Researcher: The target is a protease inhibitor I9 family protein from Micromonospora, possibly just one domain of it.

Target sequence: MEDSGDFLVWLHDEPTASPASDSPSTRLSVPATAVYRTWARGFGARLTTAQATSLAADPAVLDVVPDEPGRPAPYRRTTSSDRVADSYLVMLVPGTEPTNVVSELGVEPTGLYRISFSGFAARLTDRQLHRVRHSPVVTWVMDDITAGP

Starting minibinder: SSKEDAEQQVMELNVLIAKVRSMEDKPAFRKAFNRTKKKAERVKNKYPDELKDSEDFKKFIKHLKEVGKQ

Folding the sequences together gives this model.
């Protein structure tokens, strides 16, 4: 198993003290195969395991994940006026225990669901939403909705 | 696509009924249940072909009936 694969490298969204030429891709002399800036900042690249490990340790890097089909998980907006601001419903592979997932991802759920589907509701920052959408057990994400007033 | 739209609506219904099931305040429960039921009727009317074989919609209907007995 050697040892290049395609990866997505997600960056922190804050302005850096460093110039743009001091980006993680430049420091490793790794050509980006794609650049992302609309929903999150990042790039795709072919990386060896060593390069991926080095990028995962880089303070400018939010996350390094394999670039697999179906990642990031789809995000679908509700048309309902009952949307809960900054809150999301996260759908999991059937049978996945949602308490294990929220613990591993470090998110605080506002709801856990096991009967009709496996999933959870949570208020998520943009960073958390990004991490959730790249988890291998997450199948899709929707806006959270309220059952009342 | 209309199939993807229907799937989204059915998942929203399943979330709504799960939230209704957990309500302890009886007036709030009844109001939320009735709103969920009305939404389900609109979804069924809007996507009849997409939903006729939908296992997720069948699950929703089963849960709606179970919650309605509470």
């Amino acid at each position: 198993m050697e040892d290049s694969g395609d990866f997505l490298v997600w960056l922190h969204d804050e302005p850096t003290a460093s110039p743009a030429s001091d980006s993680p891709s430049t420091r490793l002399s790794v050509p980006a195969t794609a650049v992302y800036r609309t929903w999150a900042r990042g790039f795709g690249a072919r990386l060896t395991t060593a390069q991926a490990t080095s990028l995962a340790a880089d303070p400018a890097v939010l996350d390094v994940v394999p670039d697999e089909p179906g990642r990031p998980a789809p995000y679908r907006r509700t048309t309902s006026s009952d949307r809960v601001a900054d809150s999301y419903l996260v759908m999991l592979v059937p049978g996945t225990e949602p308490t294990n997932v929220v613990s591993e991802l470090g998110v605080e759920p506002t709801g856990l669901y096991r009967i009709s589907f496996s999933g959870f509701a949570a208020r998520l920052t943009d960073r958390q939403l990004h991490r959730v959408r790249h988890s291998p057990v997450v199948t899709w994400v929707m806006d959270d909705i309220t059952a009342g007033p | 696509s209309s199939k993807e739209d229907a799937e989204q609506q059915v998942m929203e219904l399943n979330v709504l009924i799960a939230k209704v099931r957990s309500m302890e305040d009886k007036p709030a429960f009844r109001k939320a249940f009735n709103r969920t039921k009305k939404k389900a009727e609109r979804v069924k009317n809007k996507y009849p072909d997409e939903l006729k074989d939908s296992e997720d919609f069948k699950k929703f209907i089963k849960h709606l009936k179970e919650v309605g007995k509470q």

Modeller: The structures and the changes in binding all come from computational predictions, not measurements.

Researcher: How would binding shift if the binder took on N14R+R21K?

Modeller: It would likely weaken sharply. In the starting design, our baseline, the binder's first helix hydrogen-bonds to target Ser116 through Asn14 and grazes target Ile115 with Arg21. The mutant cannot be placed reliably on the target. A long, charged arginine may fit poorly at 14, but either mutation could be responsible.

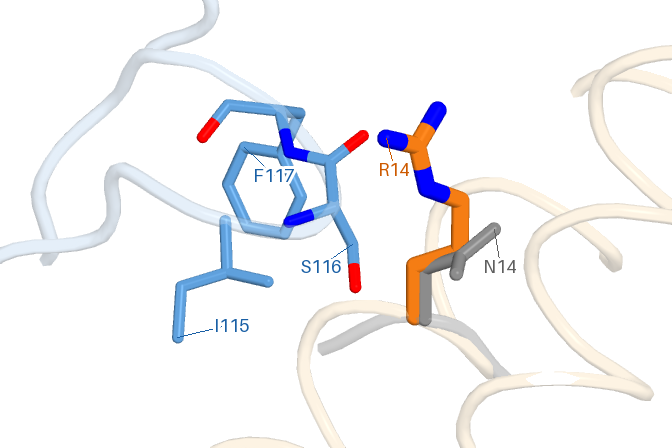
N14R is overlaid on the baseline pose near target Ile115, Ser116 and Phe117, with the old side chain gray, the new one orange and target residues blue. Each close-up shows one of several predicted models, with close polar atoms joined by dashes; a bond that most other predictions lack is treated as absent in the text.

Researcher: Does Q8E+R35M strengthen binding?

Modeller: No, predicted binding gets weaker. Binder Gln8 rests against target Arg76, whereas glutamate only brushes target Thr78. Arg35, on the binder's second helix, forms a salt bridge with target Asp82 and a hydrogen bond to the Ala147 backbone. Methionine lies against target Gly148 and Pro149 instead, and the pose shifts. Losing those polar links plausibly contributes.

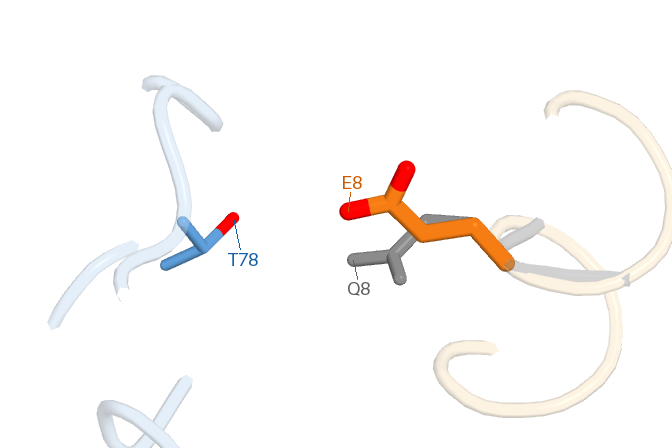
Q8E is shown near target Thr78, with the old binder overlaid on the new pose.

Researcher: Would N14Q+V15A be preferred over the baseline?

Modeller: No, neither is predicted to bind better. Binder Gln14 gives up the hydrogen bond to target Ser116 but nestles against that serine and Phe117. Binder Ala15 still meets target Leu89 and Phe117, as valine does. That hydrogen bond seems dispensable here, though the mutations could offset each other.

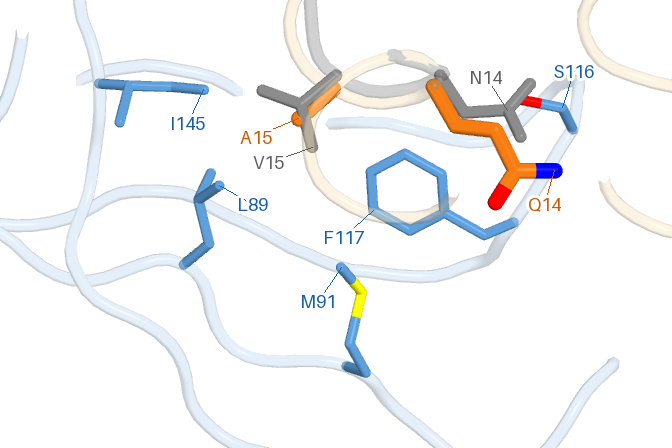
N14Q+V15A is shown with target Leu89, Met91, Ser116, Phe117 and Ile145.

Researcher: Is R21Y+R35E a stronger binder?

Modeller: No, it is predicted to be weaker. Neither new side chain keeps a steady hold on the target. Binder Arg21 has little contact to lose, but Arg35 loses both its salt bridge and its backbone hydrogen bond. Glutamate could also repel target Asp82, making position 35 the likelier cause.

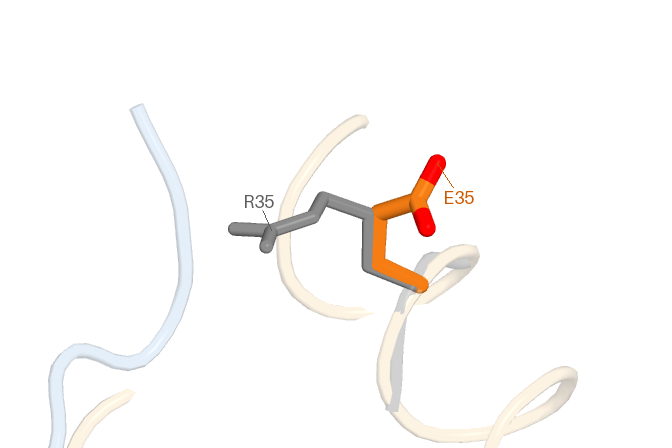
R35E is shown with the old binder overlaid on the new pose and no target residue close enough to draw.

Researcher: I need something at least as good as the baseline. Does E12F+R35E clear that bar?

Modeller: No, it is predicted to fall far short, with no dependable pose. In the baseline, binder Glu12 hydrogen-bonds to target Thr78 and leans on Ile145. Phenylalanine cannot make that bond, and the binder also gives up Arg35, so two neighbouring polar anchors probably fail together.

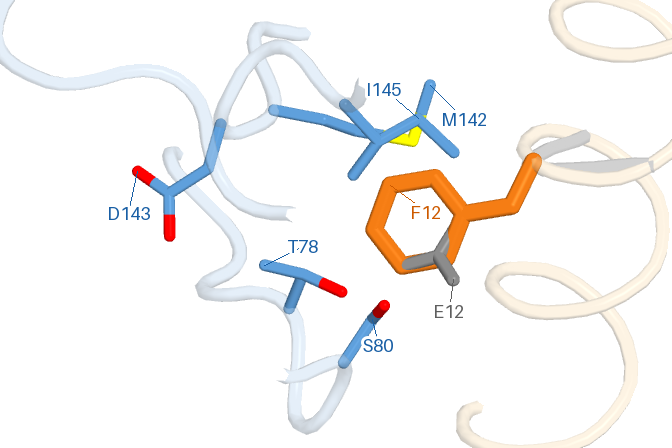
E12F is overlaid on the baseline pose near target Thr78, Ser80, Met142 and Ile145.

Researcher: What would E12K+H63Y do to binding?

Modeller: It would likely weaken it. Binder Lys12 keeps the bond to target Thr78 and touches Met142 and Ile145. On the binder's fourth helix, Tyr63 lies against target Ile115 and Ser116 but lacks histidine's hydrogen bond to the serine. Binder Arg35 also loses its salt bridge, and Ala32 leaves target Ala147. Keeping the Thr78 bond evidently isn't enough in this pair.

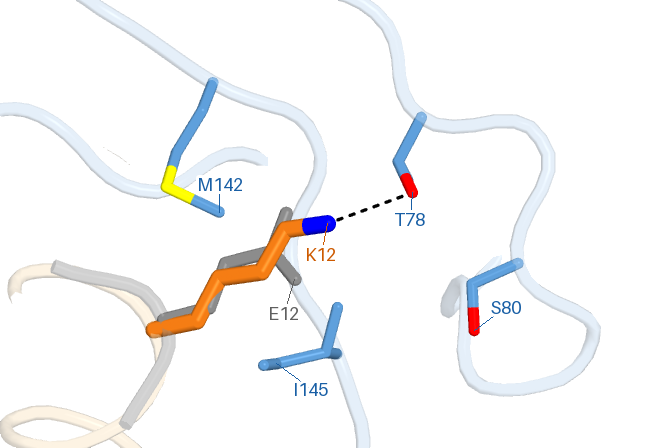
E12K is shown with target Thr78, Ser80, Met142 and Ile145.

Researcher: Does K39R improve binding?

Modeller: No, predicted binding stays about the same. Lys39, on the binder's second helix, just skims target Ser80. Arginine also reaches toward target Thr78, Asp82 and Ile145, but these contacts seem too glancing to matter.

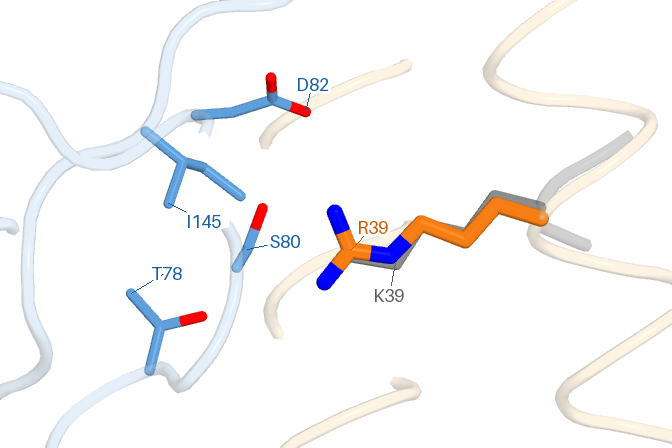
K39R is shown with target Thr78, Ser80, Asp82 and Ile145.

Researcher: Would M11P+K19L be preferred for engaging the target?

Modeller: No, the baseline is predicted to bind far better, and the mutant has no trustworthy pose. Binder Met11 covers a hydrophobic patch of target Met91, Phe117, Trp140 and Met142. Binder Lys19 lies along target Tyr113, pairs with Asp144 and hydrogen-bonds to the Ile145 backbone. Proline tends to disrupt helices and leucine cannot make lysine's polar bonds, so either could be damaging.

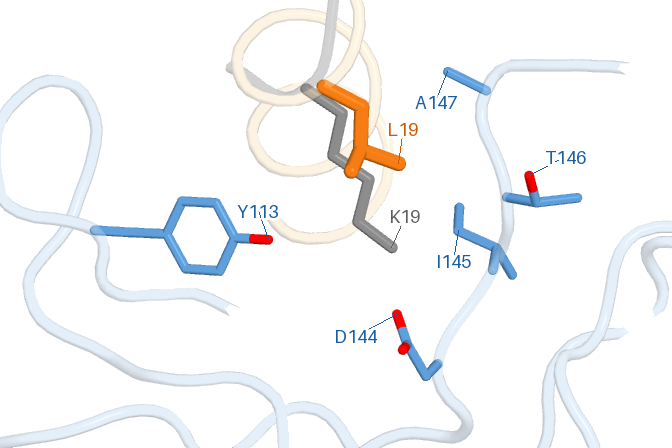
K19L is overlaid on the baseline pose near target Tyr113, Asp144, Ile145 and Ala147.

Researcher: Is N45K+E55P stronger than the baseline?

Modeller: Yes, it is predicted to be stronger, and it becomes the baseline. Neither position, on the binder's second and fourth helices respectively, touches the target consistently before or after. Binder Glu4 gains a contact with target Arg76, but the contacts don't really explain the improvement. An indirect effect on the binder's fold is possible.

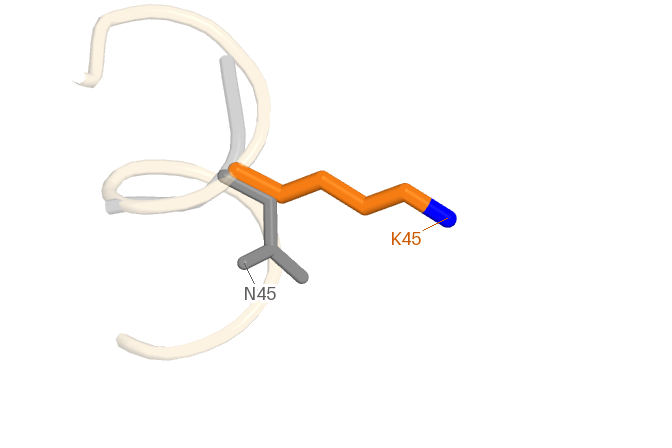
N45K is shown with no target residue close enough to draw.

Researcher: Does M11Y at least match this baseline?

Modeller: No, it is expected to fall short. Binder Tyr11 meets the same target residues as methionine: Met91, Trp140 and Met142. Binder Gln8 and Asn14 gain hydrogen bonds, while Glu4 leaves target Arg76. The contacts give no clear cause, though a rigid ring with a hydroxyl may suit this patch less than a flexible aliphatic chain.

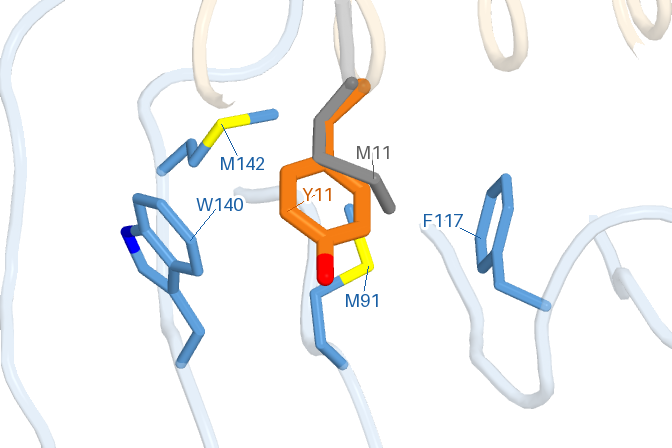
M11Y is shown with target Met91, Phe117, Trp140 and Met142.

Researcher: How would binding shift with K39R on the current baseline?

Modeller: It would probably not shift. Binder Lys39 now has no lasting target contact, and arginine only grazes target Ser80, Asp82 and Ile145. As before, a positive charge near the aspartate yields no steady salt bridge.

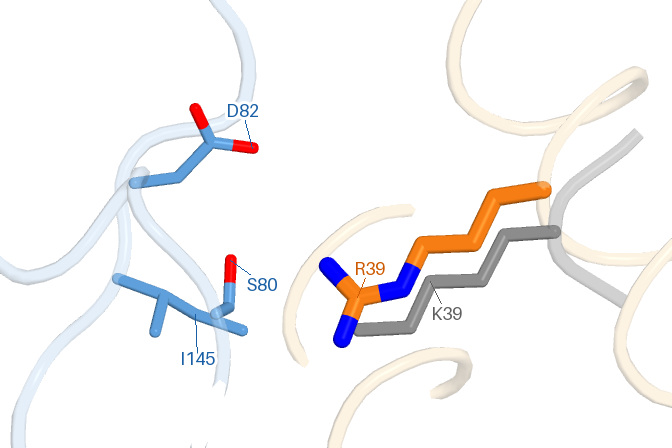
K39R is shown with target Ser80, Asp82 and Ile145.

Researcher: Does N14T+H63D strengthen binding?

Modeller: Yes, it strengthens predicted binding, and both mutations join the baseline. Binder Asn14 sits against target Ser116, whereas threonine settles on Phe117. Binder His63 touches target Ile115 and Ser116, by now without a hydrogen bond; aspartate leaves the isoleucine and bonds to the serine, as does binder Arg21. Threonine's methyl may suit the ring and the carboxylate the serine, but the credit belongs to the pair.

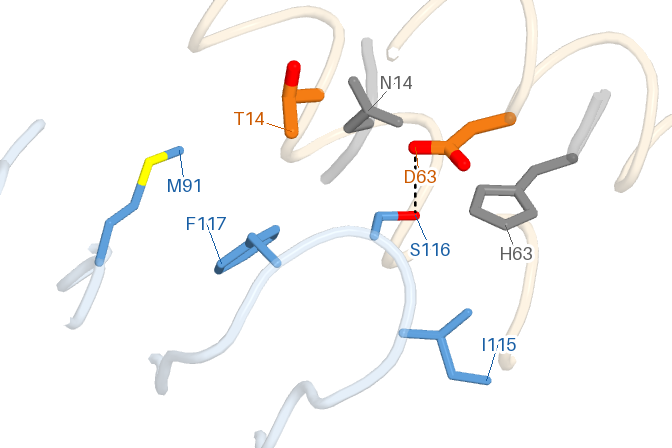
N14T+H63D is shown with target Met91, Ile115, Ser116 and Phe117.

Researcher: Would D56N be preferred over that design?

Modeller: No, the two are predicted to bind similarly. Position 56, on the binder's fourth helix, stays off the target with either side chain. Binder Glu4 gains a salt bridge to target Arg76 while Arg35 loses its bond to the target's Ala147 backbone, with no apparent net effect.

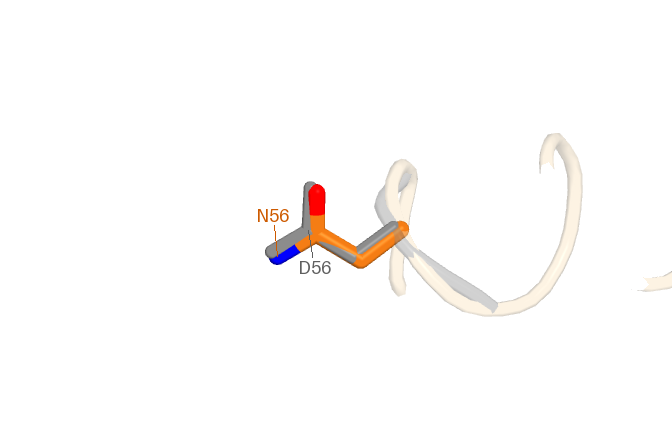
D56N is shown with no target residue close enough to draw.

Researcher: Is E12F+K59M a stronger binder?

Modeller: No, it is predicted to be far weaker. Binder Phe12 touches target Thr78, Met142 and Ile145 but loses glutamate's hydrogen bond to the threonine. Binder Met59 drops lysine's faint contact with target Ile115 and Ser116, and binder Glu4, Val15 and Arg21 each lose an interaction. Both mutants carrying Phe12 fare very badly, which casts suspicion on the ring, although it never appears alone.

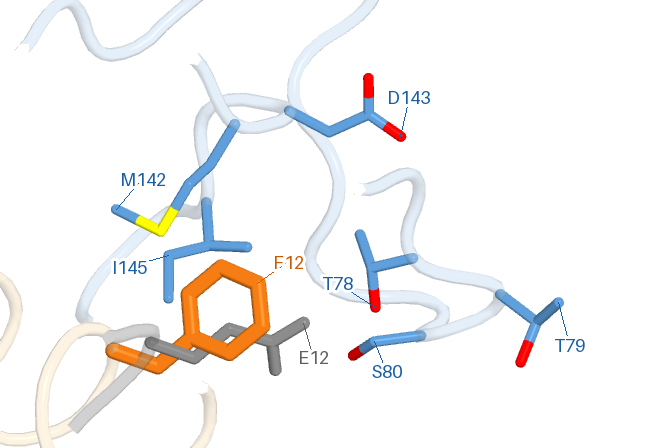
E12F is shown with target Thr78, Ser80, Met142 and Ile145.

Researcher: Is A18L at least as good as the baseline?

Modeller: No, it is predicted to fall far short. Ala18, on the binder's first helix, tucks against target Tyr113 and Phe117. Leucine touches target Ser116 and Phe117 instead, and binder Arg21 loses both Ile115 and Ser116, despite gains by binder Gln8 and Met11. This single mutation suggests there is little room beside the two aromatic rings.

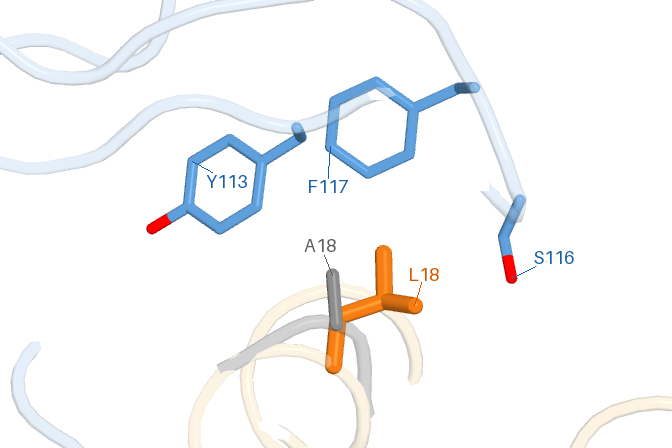
A18L is shown with target Tyr113, Ser116 and Phe117.

Researcher: How would binding change with D5R+M11L?

Modeller: It would probably stay much the same. Binder Arg5 forfeits aspartate's salt bridge to target Arg76. Binder Leu11 keeps target Trp140 but loses Met91, and a few nearby contacts go too. That salt bridge appears expendable, and leucine seems an adequate hydrophobic substitute, at least in this combination.

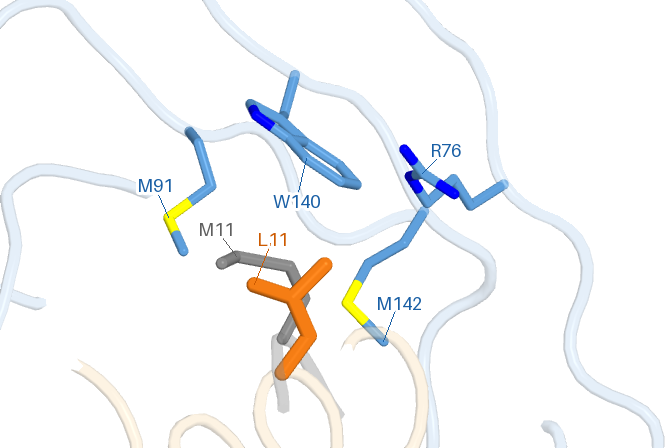
M11L is shown with target Arg76, Met91, Trp140 and Met142.

Researcher: Does S22Q strengthen binding?

Modeller: Yes, predicted binding strengthens, making this mutant the baseline. Ser22, at the end of the binder's first helix, has no stable target contact. Glutamine hydrogen-bonds to the backbone of target Leu112 and lies against Tyr113. Its extra length probably lets the amide reach a strand that serine cannot.

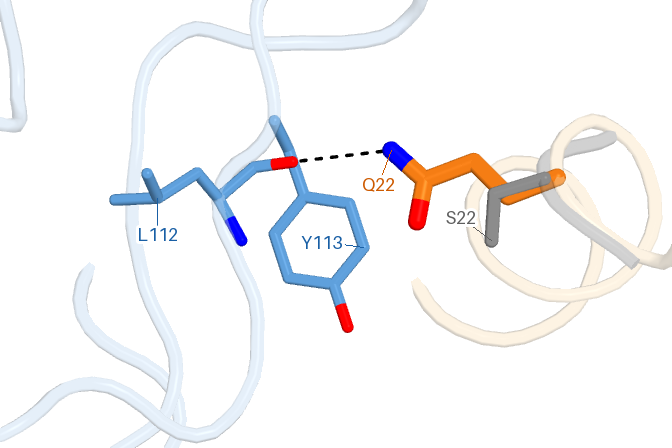
S22Q is shown with target Leu112 and Tyr113.

Researcher: Would R21Q+M23Y be preferred over this baseline?

Modeller: No, the baseline is predicted to bind much better. Binder Arg21 rests on target Ile115, which glutamine only brushes. In the following binder loop, Tyr23 trades methionine's contact with target Ala147 for a hydrogen bond to the Gly148 backbone. Binder Lys31 gains target Pro149, but Val15 and Asp63 lose contacts. Poorer packing may outweigh the new bond, though neither mutation is isolated.

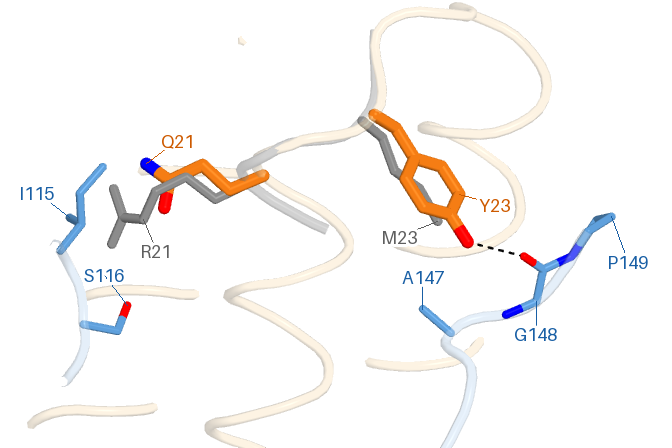
R21Q+M23Y is shown with target Ile115, Ser116, Ala147, Gly148 and Pro149.

Researcher: Which design is best overall?

Modeller: The one carrying N14T+S22Q+N45K+E55P+H63D. It is predicted to bind far better than the starting design, with a confidently modelled interface.

Final sequence: SSKEDAEQQVMELTVLIAKVRQMEDKPAFRKAFNRTKKKAERVKKKYPDELKDSPDFKKFIKDLKEVGKQ

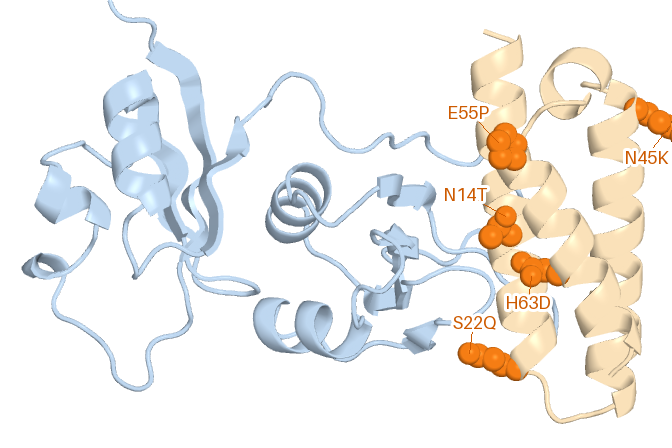
The final complex has the target in pale blue, the binder in pale orange and the side chains that differ from the start as orange spheres.

Researcher: What does this target want from a binder?

Modeller: The predictions favor a helix with compact or flexible nonpolar side chains facing the target's hydrophobic patch. Binder Met11 covers target Met91 and Trp140, Val15 meets Leu89, Phe117, Met142 and Ile145, and little Ala18 fits against Tyr113 and Phe117. Leucine at 11 and alanine at 15 appear tolerable in the pairs tried. Binder Leu16, Met23 and Ala32 gather around target Ala147.

Around that core, they favor polar groups that reach specific partners: binder Glu12 to target Thr78, Lys19 to Asp144, Arg35 to Asp82, and Gln22 to the Leu112 backbone, the clearest single gain. Binder Thr14 and Asp63 are favored together, facing target Phe117 and Ser116. Binder Lys45 and Pro55 also help as a pair, for unclear reasons.

They argue most directly against leucine at binder position 18 and tyrosine at 11. On the less certain evidence of paired mutations, they also disfavor phenylalanine at 12, proline at 11, and replacing the binder's Lys19, Arg21 or Arg35.